# Shaping a minibinder for a MerR-type helix-turn-helix domain

A helical tyrosine, with a histidine one turn away, is the landmark of this site on an HTH merR-type domain-containing protein from Bacillota. Our binder is a 93-residue miniprotein.

Target: MKGVTNIYSIKEAATITELSEHTIRYYTDMGLVPSLIRDKNNRRVFNQTSINWLTGIKNLRETGMSLEAIKHYISLCLLGDSTIKERADIIQSQKEKALVKLTEAQKRVAYLEKKSNTYQELINQKTASNDPLNPATWEEEAVLRNRT

Starting binder: VEFILAFLRRLEEIEDPEEAAEFVLDLLGGDPDMYRTLLDDFLYVYRHAPLSDKQKEIIKRLREILEEFLESGDMSIEDLAEALKEYFEELQQ

Co-folded model of the target and the binder:
């Protein structure tokens, strides 16, 4: 007995992929889901392959990849093994862009971590006459020094 | 051009403001650095594509909302979503 093939309605596909039904209709209308089938009532029917296409589009969109570029990538997938190098280059390019953004975010976290740790120490002591994180206190000290 | 025209046609059919806002956010994608490119595409379509008066108003307002988001520097994605939802609520009145 062959394995059971799951089929999904557009509502079920939207739940699984966490895309709106409107977005799924838009993607299918633009030809981005090659495995799409229509039933006798002209309703969209999704199998696991169709769900995988939708999830792939969602993930690539989250990296900032344009829909035109995604359509091109999908067309390469449909051509088969002859395009594996091209497809790998596309994915590598998106990975490199994502790594740059990760590095920049890590720098921002590191800055805020240092500042947060300093504030935690000030809170634990409950007194700080010269707050090193507050430039306003530096100006007040300079004013007091000059009054002599 | 083709993707923006298809997007506008589907957006016009959405009656629920929250669903419309969600659809717009899906078009924007996950990388705000690409939103400037989308603004350029909107302007190109506005100037050169055969848009209805309603489609022209929608694209104009979407550009204004997105430009405010990019220039503000302190708007979150949630703030952008609320601004979009408020516009689509106005359309229903």
């Amino acid at each position: 007995m062959k394995g059971v093939t799951n089929i999904y309605s557009i509502k079920e596909a939207a739940t699984i992929t966490e895309l709106s039904e409107h977005t799924i209709r838009y993607y299918t209308d633009m030809g981005l889901v090659p495995s799409l089938i229509r039933d006798k009532n002209n309703r969209r029917v999704f199998n696991q392959t169709s769900i995988n296409w939708l999830t792939g589009i969602k993930n690539l969109r989250e990296t900032g990849m344009s829909l035109e570029a995604i359509k091109h990538y999908i067309s390469l997938c449909l051509l088969g093994d002859s395009t594996i190098k091209e497809r790998a280059d596309i994915i590598q390019s998106q990975k490199e862009k994502a790594l740059v953004k990760l590095t920049e975010a890590q720098k921002r976290v590191a800055y805020l971590e240092k500042k947060s740790n300093t504030y935690q120490e000030l809170i634990n002591q409950k007194t700080a006459s010269n707050d090193p994180l507050n430039p306003a206190t530096w100006e007040e000290e300079a004013v007091l020094r000059n009054r002599t | 051009v083709e993707f923006i025209l298809a997007f506008l046609r589907r957006l016009e059919e959405i009656e629920d403001p929250e669903e419309a806002a969600e659809f717009v956010l899906d078009l924007l994608g996950g990388d705000p650095d690409m939103y400037r490119t989308l603004l350029d595409d909107f302007l190109y379509v506005y100037r050169h594509a055969p848009l209805s008066d309603k489609q022209k108003e929608i694209i104009k307002r979407l550009r204004e909302i997105l430009e405010e988001f990019l220039e503000s520097g302190d708007m979150s994605i949630e703030d952008l979503a609320e601004a979009l939802k408020e516009y689509f609520e106005e359309l229903q009145q």

The structures are computed rather than measured, so read every effect on binding as a prediction. Each design changes the incumbent, the best binder so far, and is compared with it. Changed residues belong to the binder, and the residues they contact belong to the target.

## 1. Glu22→Lys and Met34→Asn

Glu22 rests against target Ser20, and Met34 against Gly64. Is this design predicted to hold on as well as the start?

Result: Yes, and better, so it becomes the incumbent. Lys22 hydrogen-bonds to the Glu18 backbone, Asn34 stays against Gly64, and binder Asp26 gains contacts with Leu19 and Ser20. Firmer anchoring on this target loop may explain the gain.

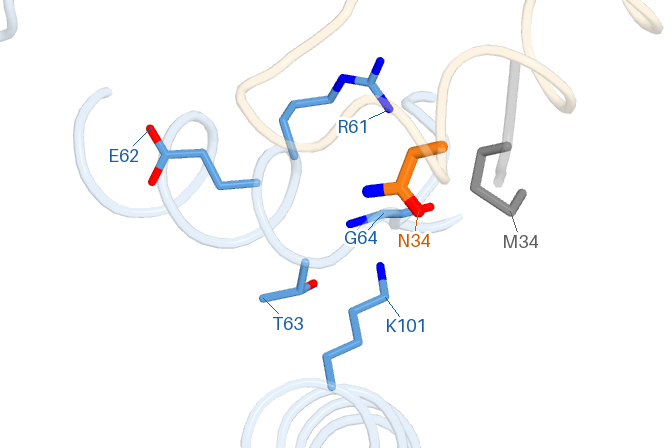
Met34→Asn near target Arg61, Gly64 and Lys101, with the old side chain gray, the new one orange and target residues blue. Throughout, dashed lines are the polar contacts of just the one model drawn; some don't hold up in repeat predictions, and the text doesn't count them.

## 2. Lys22→Arg and Phe23→His

In helix 2, Lys22 bonds to the target's Glu18 backbone and Phe23 lies against His22, Thr23 and Tyr26. How should this design rank?

Result: Far below the incumbent in predicted binding. Both positions keep their partners, and the new histidine bonds to Thr23, but binder Arg10 loses Tyr26 and Phe3 loses Leu32. A smaller, polar ring may fit less snugly.

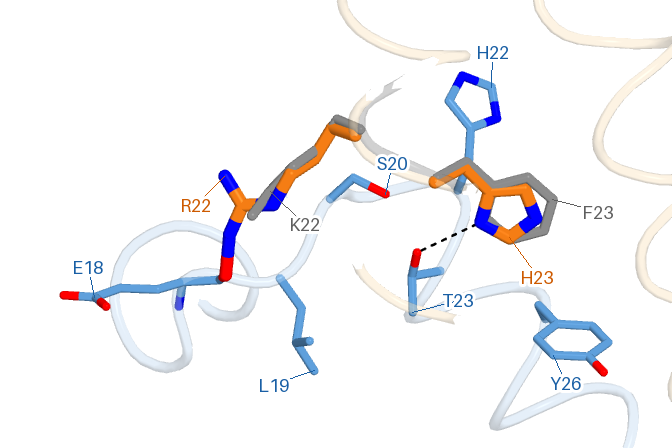
Phe23→His and Lys22→Arg near target Glu18, His22, Thr23 and Tyr26.

## 3. Arg10→His and Lys22→Ala

Arg10, in helix 1, touches target His22, Arg25 and Tyr26 and salt-bridges Asp29, with the like charges of Arg25 and Arg44 nearby. Lys22 bonds to Glu18. Would predicted binding suffer?

Result: No, it holds about steady, and the incumbent stays. His10 hydrogen-bonds to Asp29, while Ala22 has no lasting contact. Reduced repulsion may offset the losses.

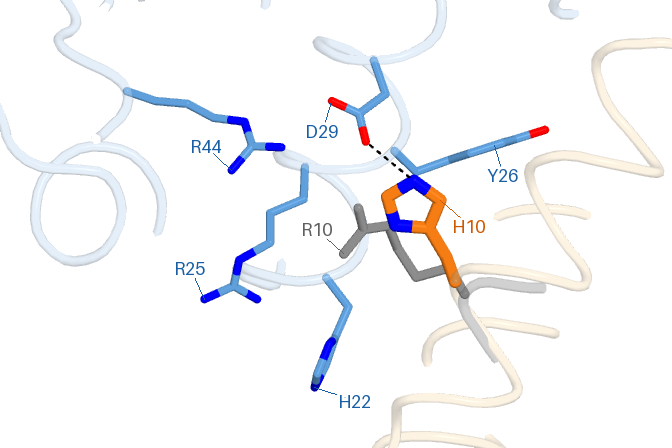
Arg10→His near target His22, Arg25, Tyr26 and Asp29.

## 4. Ile14→Glu and Glu19→Ser

Both original residues touch target His22, and Glu19 hydrogen-bonds to it. Would you expect these changes to help?

Result: No, they should hinder engagement greatly. No reliable bound arrangement emerges, so stripping the cover from His22 is only a possible explanation.

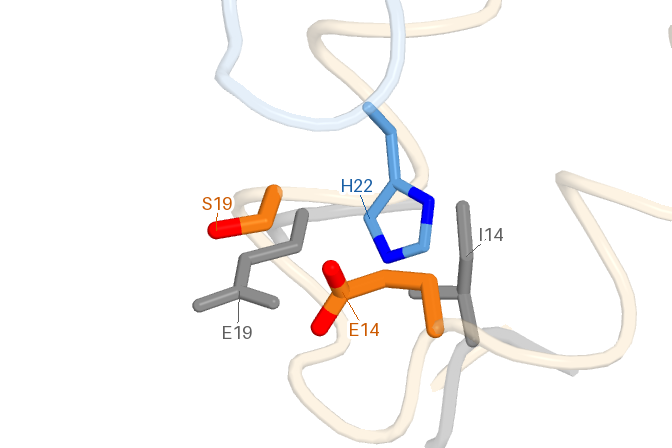
Ile14→Glu and Glu19→Ser beside target His22.

## 5. Arg10→Ile and Phe23→Thr

Both original residues touch target His22 and Tyr26, and Arg10 pairs with Asp29. Which way, if any, does predicted binding move?

Result: Sharply downward. Ile10 cannot pair with Asp29, and the threonine bonds to Ser20 but leaves Tyr26. Either loss could contribute.

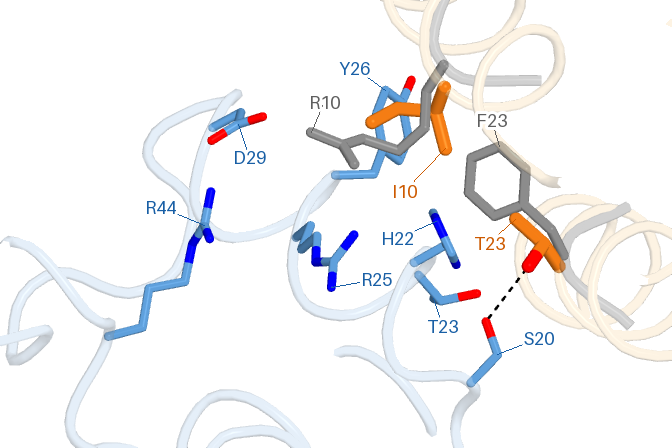
Arg10→Ile and Phe23→Thr near target Ser20, His22, Tyr26 and Asp29.

## 6. Leu27→Val and Asp31→Asn

Leu27's backbone bonds to target Arg61, and Asp31, in a loop, salt-bridges Lys101. Is this design predicted to hold on as well?

Result: Yes, and better, so it becomes the incumbent. Val27 keeps the bond and adds contact with Tyr26. Asn31 trades the salt bridge for a bond to the Glu62 backbone and contact with Gly64, while binder Asn34 now bonds to the Arg61 backbone. Neutral amides appear to suit this stretch, though valine may share the credit.

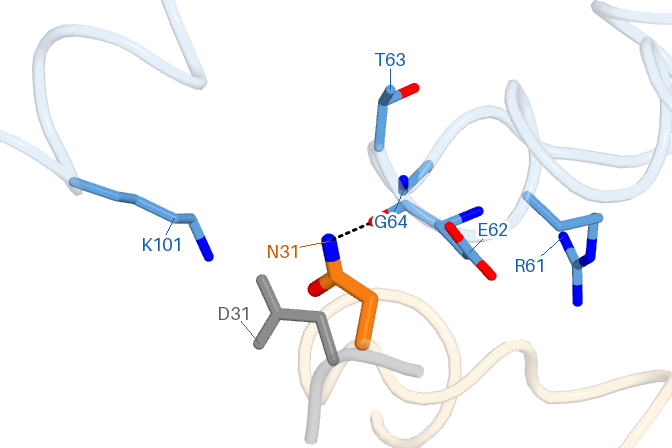
Asp31→Asn near target Arg61, Glu62, Gly64 and Lys101.

## 7. Lys22→Tyr and Asp33→Ser

Lys22 bonds to target Glu18, and Asp33, in helix 3, salt-bridges Lys101. Where should this design rank?

Result: Far below the incumbent in predicted binding. Tyr22 finds no steady partner, Ser33 only grazes Gly64 and Lys101, and binder Arg10 slips off His22 and Tyr26. Losing the remaining bridge to Lys101 plausibly contributes.

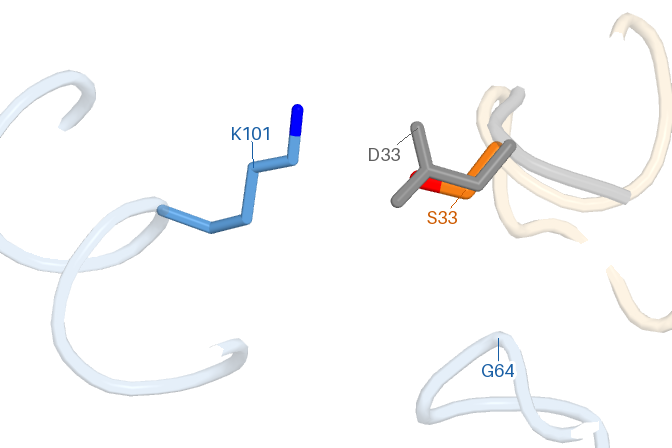
Asp33→Ser near target Gly64 and Lys101.

## 8. Arg10→Glu and Glu19→Asp

Arg10 pairs with target Asp29, and Glu19 bonds to His22. Would predicted binding suffer?

Result: No, it stays about level, and the incumbent remains. Glu10 salt-bridges Arg25 and bonds to His22, though it sits near the like-charged Asp29. The shorter Asp19 scarcely reaches His22. This mixed-charge patch apparently offers a partner for either sign.

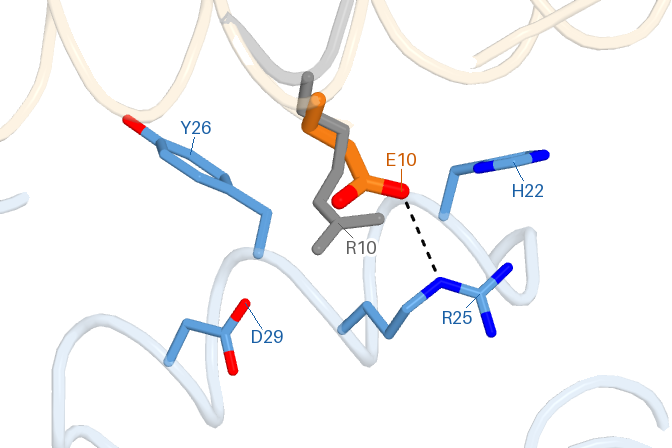
Arg10→Glu near target His22, Arg25 and Asp29.

## 9. Phe7→Leu and Val27→Phe

Both original residues lean on target Tyr26, and Val27's backbone bonds to Arg61. Would you expect this pair to help?

Result: No, it should hinder engagement. Leu7 hardly touches Tyr26. Phe27 additionally reaches Leu67, but binder Asn34 loses Arg61 and Asp26 loses a bond to Ser20. The added bulk may displace these neighbours.

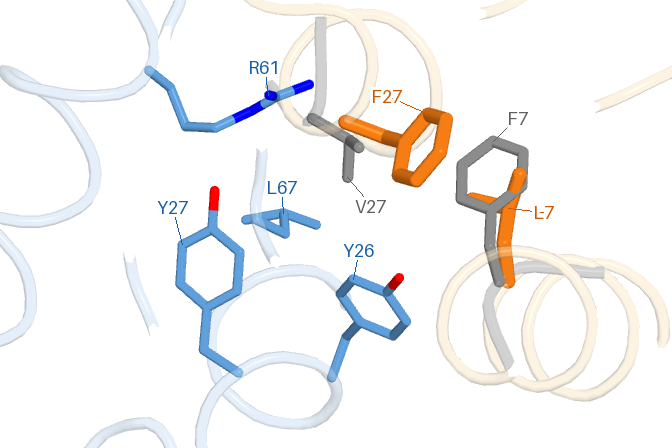
Val27→Phe and Phe7→Leu near target Tyr26, Arg61 and Leu67.

## 10. Phe3→Met and Phe23→Thr

Phe3 nestles among target Met30, Leu32, Leu67, Glu68 and Lys71, its backbone bonded to Tyr26. Phe23 covers His22, Thr23 and Tyr26. Which way does predicted binding move?

Result: Downward. Met3 misses Leu32 and Lys71, and the threonine again leaves Tyr26. Both replacements probably fill less space than the rings do.

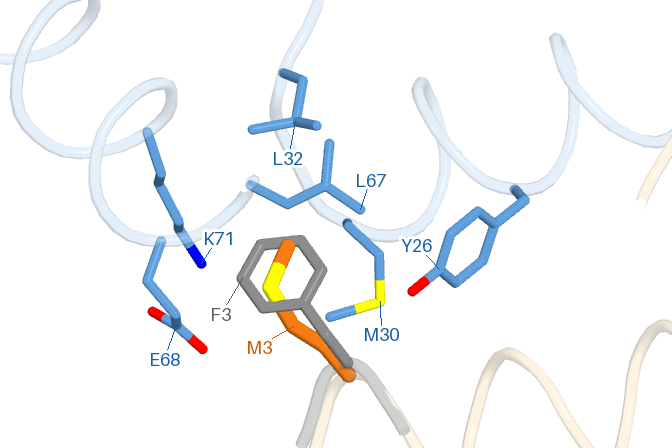
Phe3→Met among target Met30, Leu32, Leu67 and Lys71.

## 11. Arg10→Asp and Asp26→Leu

Arg10 pairs with target Asp29, while Asp26 touches Leu19 and hydrogen-bonds to Ser20 and Thr23. Is this design predicted to hold on as well?

Result: No, far less well, and its placement is uncertain. Leucine's side chain cannot hydrogen-bond. Position 10 tolerates an acid in design 8, which casts suspicion on Leu26, although aspartate's shorter reach could also matter.

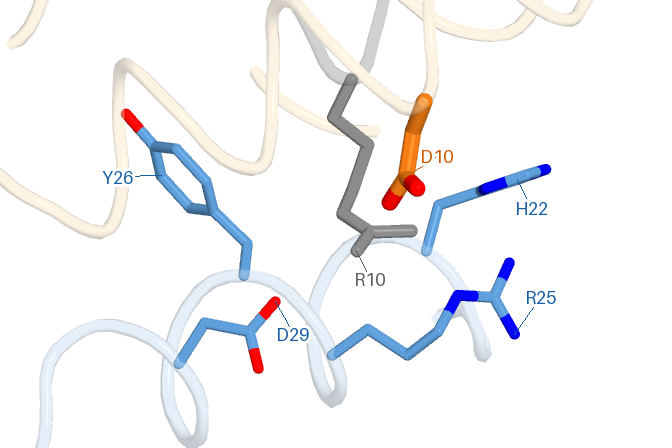
Arg10→Asp near target His22, Arg25 and Asp29.

## 12. Glu2→Arg and Phe23→Asn

Glu2 touches target Met30, and Phe23 lies against His22, Thr23 and Tyr26. How should this design rank?

Result: Far below the incumbent in predicted binding, with no dependable complex to inspect. Losing the ring is a plausible cause, but Arg2 cannot be cleared.

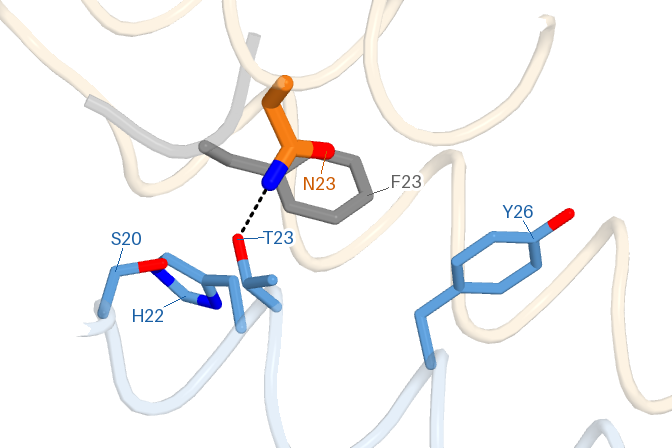
Phe23→Asn near target His22, Thr23 and Tyr26.

## 13. Arg10→His and Phe23→Asn

Both original residues touch target His22 and Tyr26, and Arg10 pairs with Asp29. Would predicted binding suffer?

Result: Yes, severely. His10 bonds to Asp29 as in design 3, whereas Asn23 only bonds to Thr23, leaving His22 and Tyr26. Since His10 is tolerated in that earlier design, the missing phenylalanine is the likelier cause.

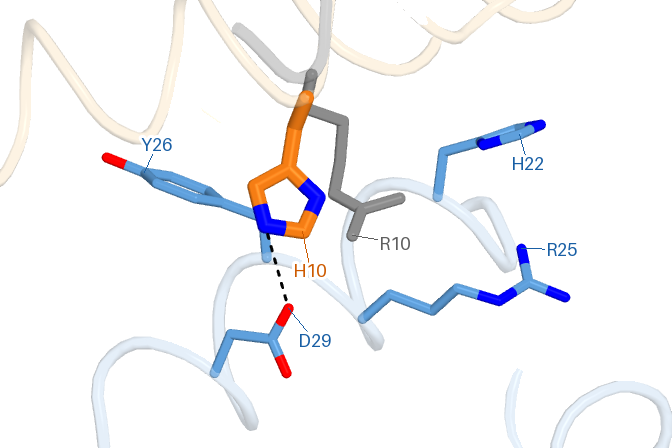
Arg10→His near target Arg25, Tyr26 and Asp29.

## 14. Glu19→Gln and Phe23→Pro

Glu19 bonds to target His22, and Phe23 covers His22, Thr23 and Tyr26. Would you expect this pair to help?

Result: No, it should hinder engagement badly, and the binder cannot be placed with confidence. Proline removes the aromatic ring and may also distort helix 2.

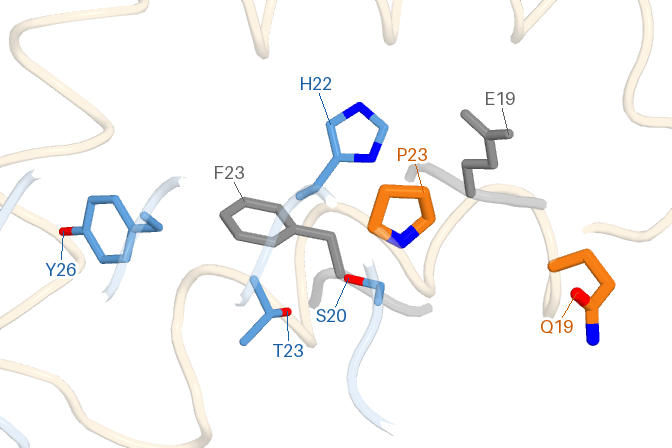
Phe23→Pro and Glu19→Gln near target His22, Thr23 and Tyr26.

## 15. Val27→Ile and Asn31→Phe

Val27 contacts target Tyr26 and Arg61, while Asn31 bonds to the Glu62 backbone and touches Gly64. Which way does predicted binding move?

Result: Downward. Ile27 adds contact with Tyr27, but Phe31 merely rests on Glu62, and binder Asn34 no longer packs against Arg61. The lost hydrogen bond may outweigh the extra nonpolar contact.

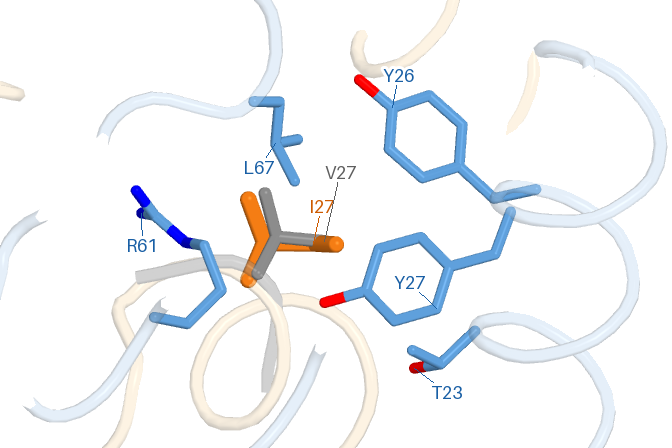
Val27→Ile near target Tyr26, Tyr27 and Arg61.

## 16. Val1→Ile and Ala6→Ile

Val1 brushes target Glu68, and Ala6 sits against Tyr26 and Met30. Is this design predicted to hold on as well?

Result: No, less well. Ile1 has no steady contact, Ile6 keeps alanine's partners, and binder Phe3 loses Leu32. Bulk at position 6 may push helix 1 outward.

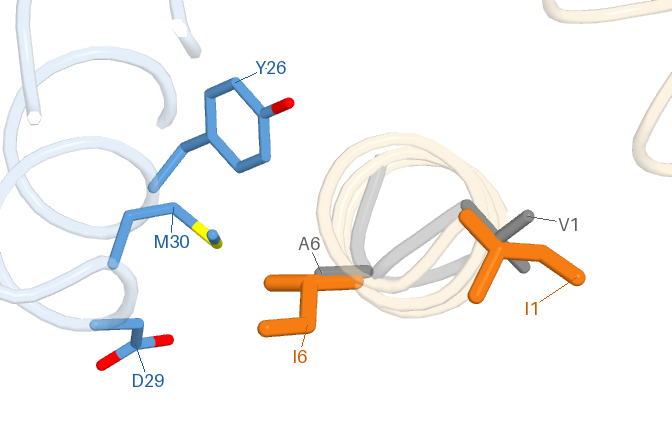
Ala6→Ile and Val1→Ile, with target Tyr26, Asp29 and Met30.

## 17. Phe7→Val and Leu28→Met

Phe7 leans on target Tyr26, and Leu28 skims Arg61. Where should this design rank?

Result: Far below the incumbent in predicted binding. Val7 still touches Tyr26 and Met28's backbone bonds to Arg61, though binder Asn34 stops packing there. These contacts do not explain so large a drop.

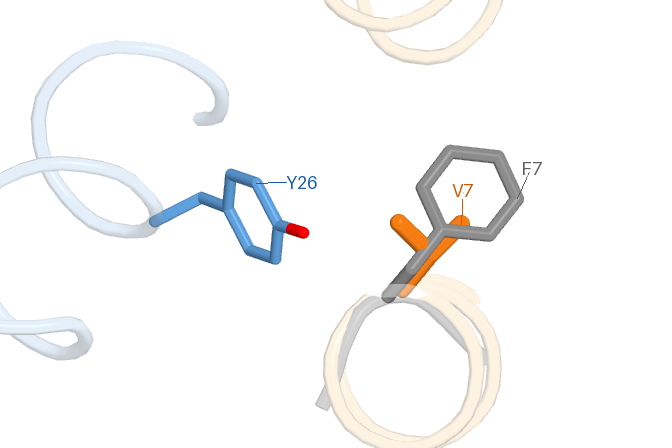
Phe7→Val beside target Tyr26.

## 18. Lys22→Tyr and Phe23→Tyr

Lys22 bonds to target Glu18, and Phe23 lies against His22, Thr23 and Tyr26. Would predicted binding suffer?

Result: Yes, greatly. Tyr22 has no steady partner, while Tyr23 keeps phenylalanine's contacts. The added hydroxyl may be poorly accommodated, but Tyr22 also features in the steep fall of design 7, so the cause remains open.

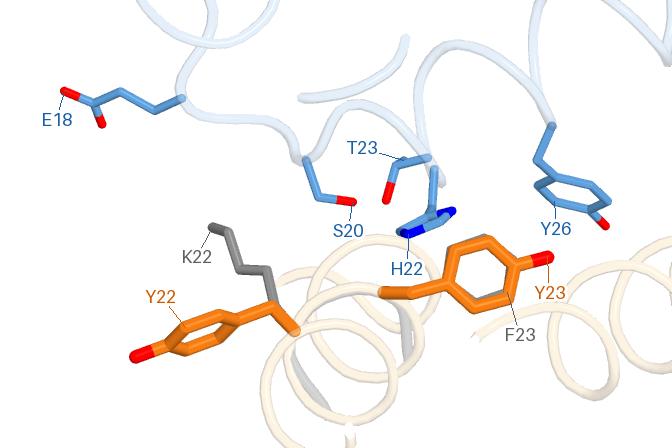
Phe23→Tyr and Lys22→Tyr near target Glu18, His22, Thr23 and Tyr26.

## What this target wants

Design 6 is the overall best, predicted to bind far better than the start through a confidently modelled interface. It carries Glu22→Lys, Leu27→Val, Asp31→Asn and Met34→Asn.

Final binder: VEFILAFLRRLEEIEDPEEAAKFVLDVLGGNPDNYRTLLDDFLYVYRHAPLSDKQKEIIKRLREILEEFLESGDMSIEDLAEALKEYFEELQQ

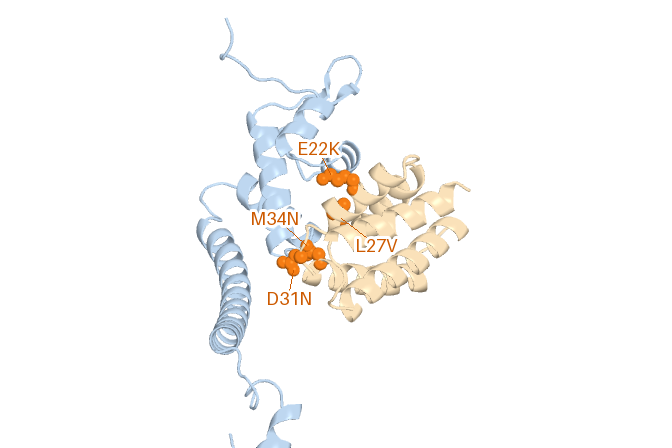
The final complex, with the target pale blue, the binder pale orange and side chains that differ from the start as orange spheres.

Changes come in pairs, so preferences at single positions are inferences. The predictions favor nonpolar packing around target Tyr26: binder Phe3, Phe7 and Phe23, with a small Ala6 and a compact Val27. Every design that replaces Phe23 fares worse.

Around that core, they favor polar binder residues: Asp26 for target Ser20 and Thr23, Asn31 and Asn34 for the Arg61–Glu62 backbone, and Asp33 for Lys101. Binder Ile14 and Glu19 cover target His22. Position 10 accepts arginine, histidine or glutamate, each able to bond with a charged neighbour, and position 22 accepts lysine or alanine.

The predictions argue against giving up the phenylalanines, enlarging positions 6 or 27, placing tyrosine at 22, and replacing binder Asp26 or Asn31 with nonpolar side chains.